# Nanobody design against a PASTA domain-containing protein from Frigoribacterium

Target sequence: MESLKGTAQKAVEDAAGEALNGAGITTDGTLPASFPADVPLVEGTTRGGGAGPDGTGWVAQIAVSGADQFAVAQQQLEAAGYTASGVDADADSGFGTFTGATYRVVLTVSTDGDGQVLATYVVTPV

Starting nanobody, numbered sequentially along the chain: QVQLVESGGGLVQAEGSLRLSCLVSGDISFGGPVGWYRQAPGKQREFVARIDVFLNTEYADSVRGRFTISKDNSKKTLYLQMGSLQPEDTAVYYCRLDRFGEYWGQGTQVTVSS

All structures and changes in binding described here were computed, not measured.

## Phe54 to Met

With methionine in place of the binder's Phe54, predicted binding fell sharply. This CDR2 ring had lain against the target's helix (Val12, Glu13, Ala16), loop (Ile25) and strands (Val59, Gln61, Thr120), whereas the variant could not be placed reliably. Methionine is hydrophobic but slender and flexible, so the site probably needed a broad, rigid side chain. The starting design remained the template, the best design so far.

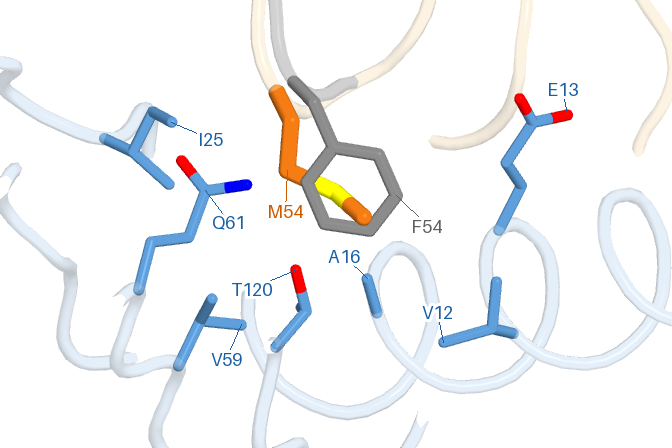
Methionine in place of Phe54 (old side chain gray, new orange), with target residues including Val12, Ala16 and Ile25 in blue. In every panel, a dashed line is a polar contact in that particular model; the text goes by what most predictions agree on, which may be fewer bonds.

## Pro33 to Leu, Asp52 to Asn, Phe54 to Tyr

With leucine in place of Pro33, asparagine in place of Asp52 and tyrosine in place of Phe54, the binder was expected to underperform the template badly. Pro33 and Asp52 had sat near the target's Glu13, but no dependable complex now emerged. Tyrosine's hydroxyl may have suited the ring's site poorly, though its effect was not isolated.

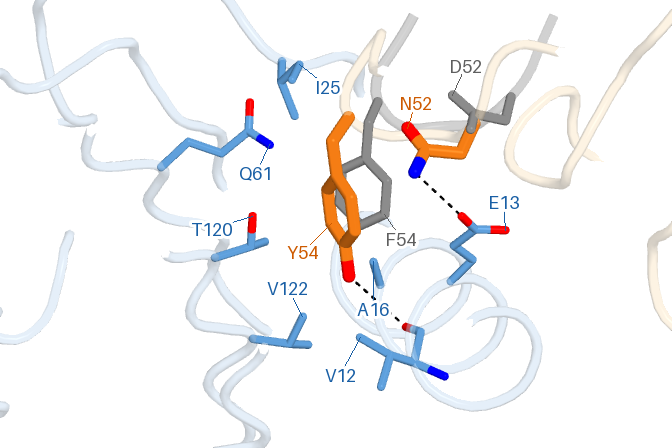
Tyrosine at 54 and asparagine at 52, with target Val12, Glu13 and Ile25.

## Ser29 to Lys, Phe54 to Met, Leu55 to Ile

Introduced together, lysine in place of Ser29, methionine in place of Phe54 and isoleucine in place of Leu55 severely compromised predicted affinity. Ser29 had touched the target's Asn21, and Leu55 its Ile25; the variant's position was uncertain. The methionine alone had been enough for such a loss.

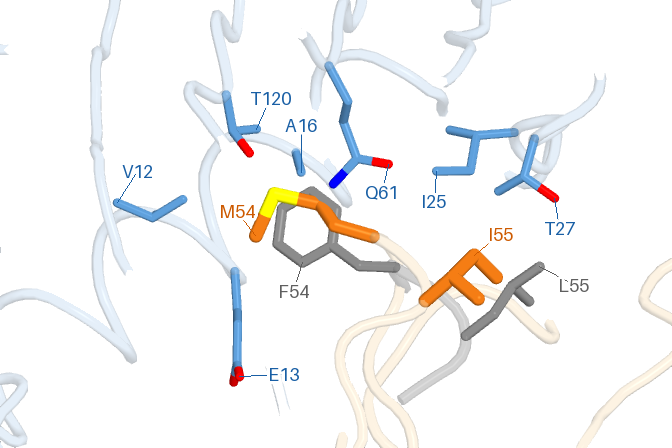
Methionine at 54 and isoleucine at 55, with target Ala16, Ile25 and Thr27.

## Ser29 to Tyr, Phe54 to His

The variant with tyrosine in place of Ser29 and histidine in place of Phe54 was predicted to bind less tightly than the template. It had no trustworthy binding mode. Histidine's smaller, polar ring plausibly matched the target's Val12 and Ala16 less well, but the tyrosine may have contributed.

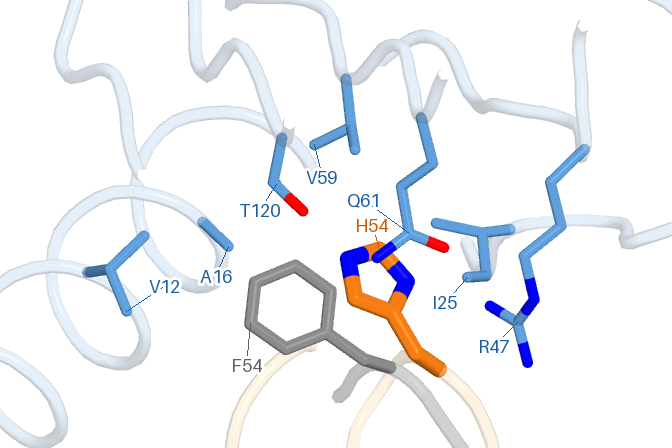
Histidine at 54, overlaid on the template's pose, with target Val12, Ala16 and Val59.

## Phe30 to Leu

Leucine in place of Phe30 gave an about equally effective binder in the model. The CDR1 ring had only grazed the target's Gly22, and leucine made no lasting contact. Elsewhere, the binder's Asn73 gained a hydrogen bond to the target backbone at Ala23, while its Arg99 lost one at Gly17. The template was kept.

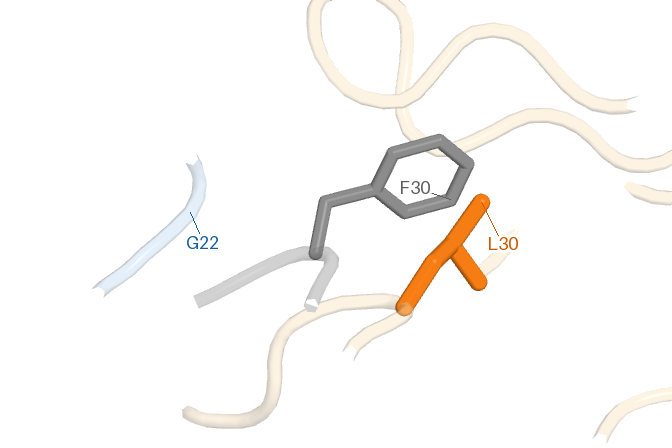
Leucine at 30, with target Gly22.

## Gly31 to Asn, Phe100 to His

After asparagine was put in place of Gly31 and histidine in place of Phe100, predicted binding improved. Gly31 had merely brushed the target's Gly17; asparagine rested against Gly17 and Gly22 and hydrogen-bonded to the backbone of Gly22 and Ala23, as did the binder's framework Asn73. Amides suit such exposed loop backbone.

In CDR3, histidine turned a packing contact with the target's Glu18 into a hydrogen bond. Either mutation could have helped, and both entered the template.

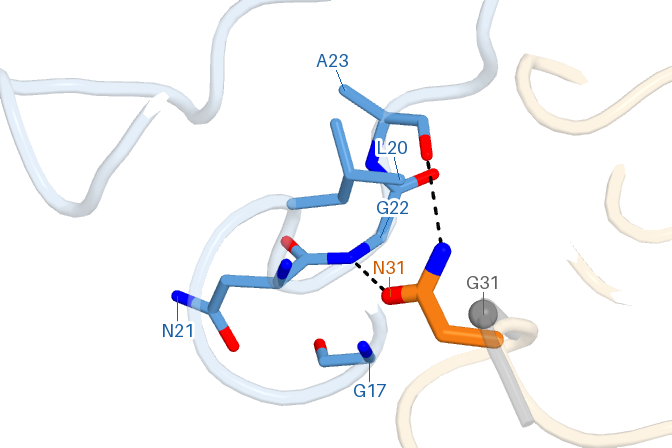
Asparagine at 31, with target Gly17, Gly22 and Ala23.

## Val53 to Asp, Asn56 to Glu

With aspartate in place of Val53 and glutamate in place of Asn56, the binder was expected to fall far behind the template. Val53 had leaned on the target's Glu13 and Ala16, and Asn56 had hydrogen-bonded to its Arg47. No convincing complex formed, perhaps because a nonpolar contact had become a negative charge beside an acidic helix.

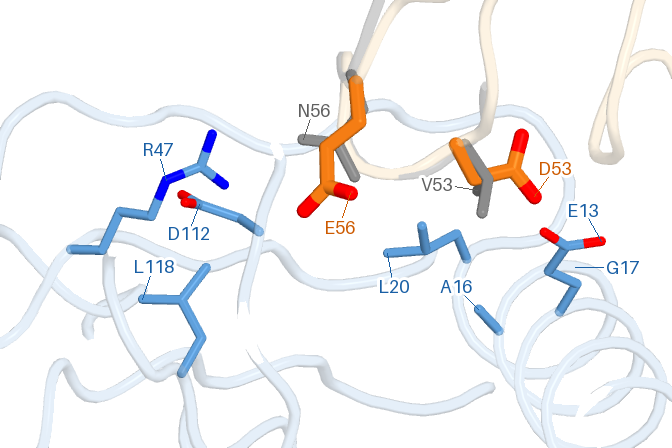
Aspartate at 53 and glutamate at 56, with target Glu13, Ala16 and Arg47.

## Val34 to Met, Asp52 to Asn, Glu58 to Asp

Methionine in place of Val34, asparagine in place of Asp52 and aspartate in place of Glu58 together raised computed affinity. Asp52 had faced the like charge of the target's Glu13, whereas neutral asparagine nestled against it and formed a hydrogen bond. Positions 34 and 58 had no persistent target contact before or after. Relief of repulsion was a plausible but unisolated cause, and all three mutations were carried forward.

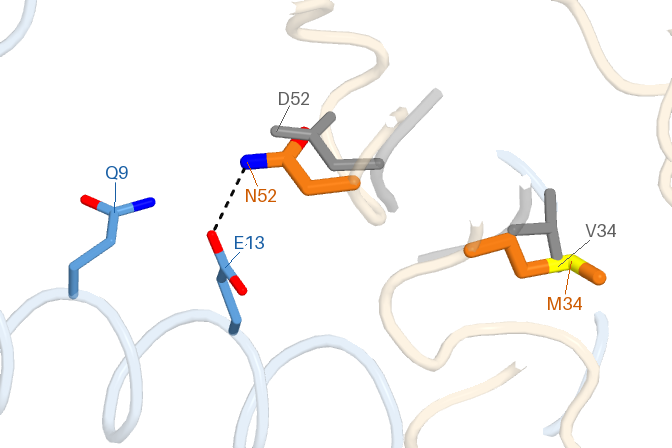
Asparagine at 52 and methionine at 34, with target Gln9 and Glu13.

## Ile28 to Val, Ser29 to Gly, Asn31 to Pro

The variant with valine in place of Ile28, glycine in place of Ser29 and proline in place of Asn31 was predicted to bind far less tightly. Position 28 stayed off the target, and 29 remained marginal. Proline touched the target's Gly22 and Ala23 but cannot donate hydrogen bonds. Those from the binder's Asn31 and Asn73 to this loop vanished, which likely mattered.

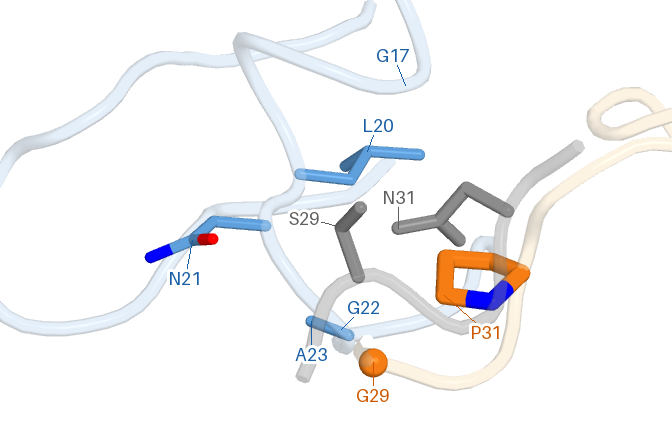
Proline at 31 and glycine at 29, with target Asn21, Gly22 and Ala23.

## Pro33 to Glu

Glutamate in place of Pro33 made a stronger predicted binder and became part of the template. Proline had scarcely reached the target's Glu13, and glutamate put a like charge near it, which does not explain the gain. The binder's Asn31 added a hydrogen bond to the backbone of target Asn21, so removing proline may have let CDR1 settle differently.

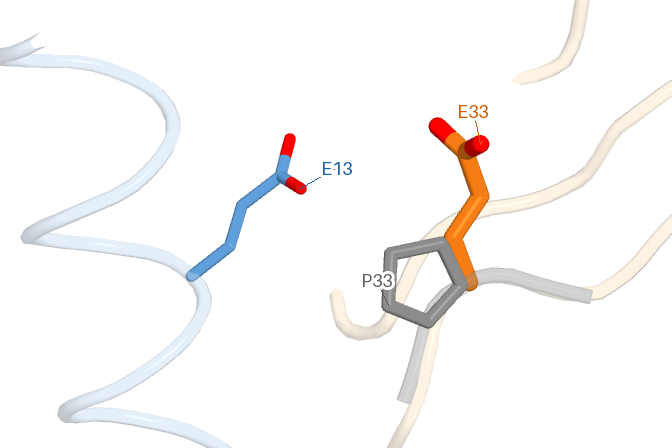
Glutamate at 33, with target Glu13.

## Glu33 to Pro, Asn56 to Glu

With proline back in place of Glu33 and glutamate in place of Asn56, modelled binding was reduced. Position 56 traded a faint contact with the target's Arg47 for faint ones with Gln9 and Asp112. Proline again skimmed target Glu13, and the binder's Asn31 lost its bond to Asn21, consistent with an indirect role for position 33.

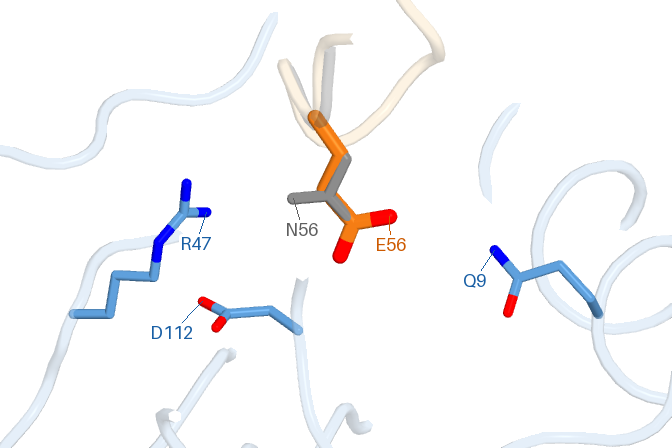
Glutamate at 56, with target Gln9, Arg47 and Asp112.

## Phe30 to Tyr, Asn31 to Val, Arg99 to His

Carrying tyrosine in place of Phe30, valine in place of Asn31 and histidine in place of Arg99, the binder was expected to trail the template by a wide margin. Tyrosine reached the target's Gly17 and Glu18, and the binder's Asp98 paired with target Lys10. However, positions 31 and 99 disengaged, and Asn73 lost its bonds to the target loop. Losing those hydrogen bonds and Arg99's salt bridge to Glu18 probably outweighed the gains.

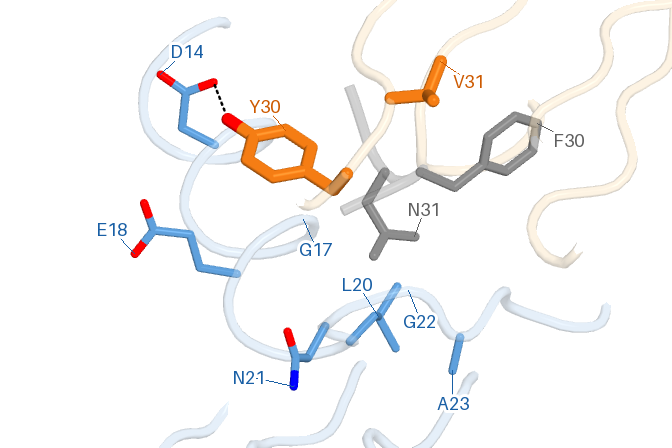
Valine at 31 and tyrosine at 30, with target Gly17, Glu18 and Gly22.

## Phe54 to Asn, Arg99 to Lys

Asparagine in place of Phe54, combined with lysine in place of Arg99, greatly lowered predicted affinity. The model could not settle on a complex. Lysine kept the positive charge that had paired with the target's Glu18, so suspicion fell mainly on the missing ring.

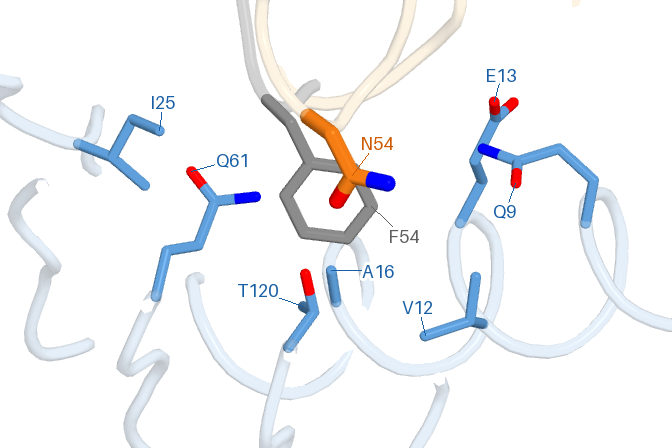
Asparagine at 54, overlaid on the template's pose, with target Val12, Glu13 and Ala16.

## Val53 to Asn, Arg99 to Asn

The variant with asparagine in place of both Val53 and Arg99 was predicted to bind much more weakly. Its placement was unreliable. It had given up a nonpolar side chain against the target's Ala16 and a positive charge against Glu18, and either loss could have been responsible.

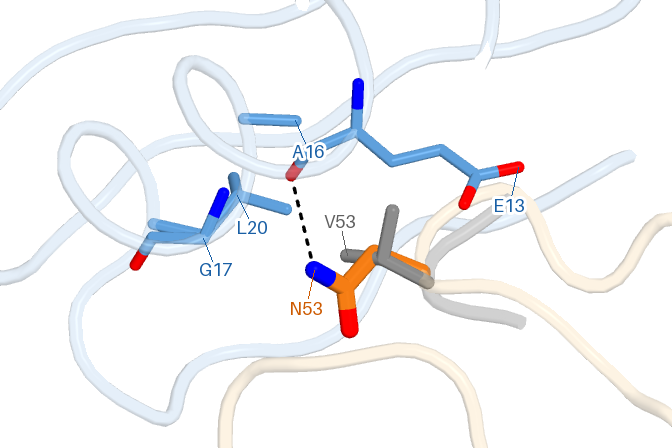
Asparagine at 53, with target Glu13, Ala16 and Gly17.

## Asn56 to Glu

Glutamate in place of Asn56, on its own, gave a binder computed to be about as effective as the template, which was retained. A light touch on the target's Arg47 gave way to a like charge near Glu13. This tolerance suggested that the earlier losses involving this mutation came from aspartate at 53 and proline at 33.

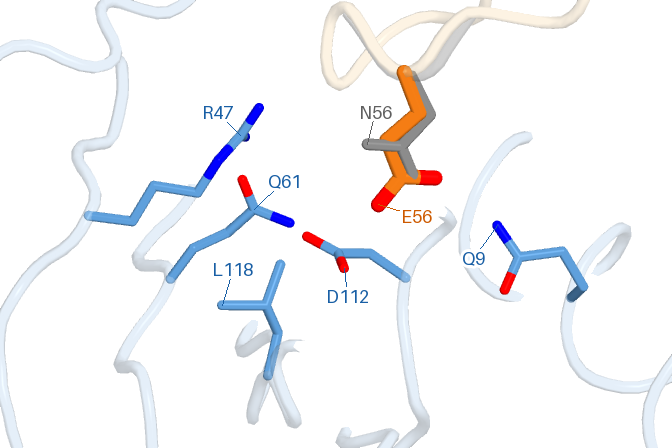
Glutamate at 56, with target Gln9, Arg47 and Gln61.

## Phe54 to Ser, His100 to Glu

After serine was put in place of Phe54 and glutamate in place of His100, predicted binding dropped steeply. No credible arrangement was found. Serine was presumably too small for the ring's site, while glutamate replaced a hydrogen-bond partner of the target's Glu18 with a like charge.

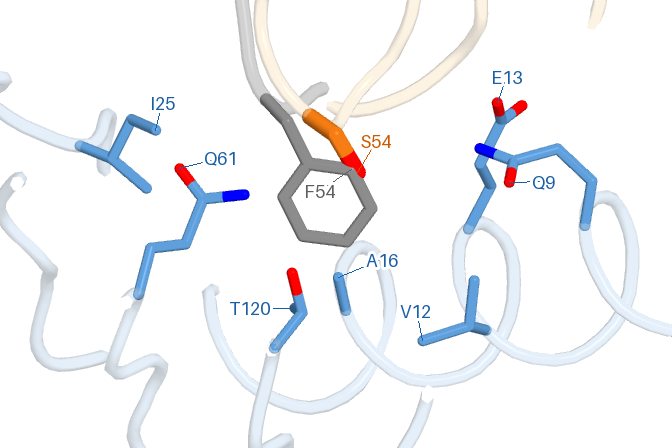
Serine at 54, overlaid on the template's pose, with target Val12, Ala16 and Ile25.

## The final design and what the predictions favored

The best design carried Asn31, Glu33, Met34, Asn52, Asp58 and His100. It was predicted to bind far better than the starting nanobody, with moderate confidence in the modelled interface.

Final sequence: QVQLVESGGGLVQAEGSLRLSCLVSGDISFNGEMGWYRQAPGKQREFVARINVFLNTDYADSVRGRFTISKDNSKKTLYLQMGSLQPEDTAVYYCRLDRHGEYWGQGTQVTVSS

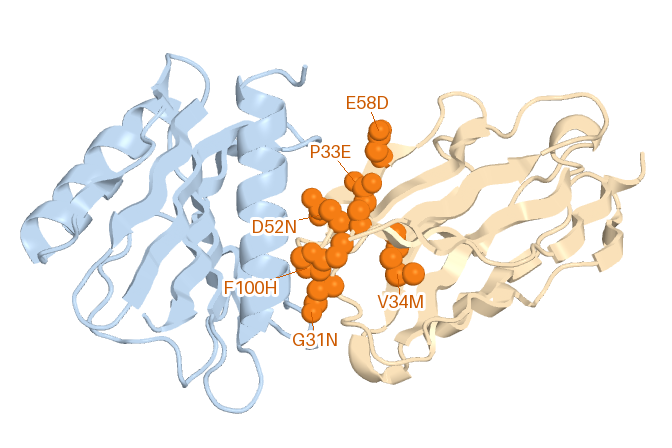
The whole final complex, with the target pale blue, the binder pale orange and the mutated side chains as orange spheres.

The predictions favored phenylalanine at binder position 54, between the target's helix and strands, flanked by nonpolar Val53 and Leu55. They favored amides at binder positions 31 and 73 for the backbone of the target's Asn21–Ala23 loop. The acidic helix was best met by neutral Asn52 at Glu13, and by positive Arg99 and hydrogen-bonding His100 at Glu18, although these preferences came from combined mutations.

Glutamate was preferred to proline at binder position 33, probably indirectly, while positions 30 and 56 each tolerated a substitution. The changes to avoid were replacing Phe54 and, less certainly, making position 53 polar or giving up Asn31 or Arg99.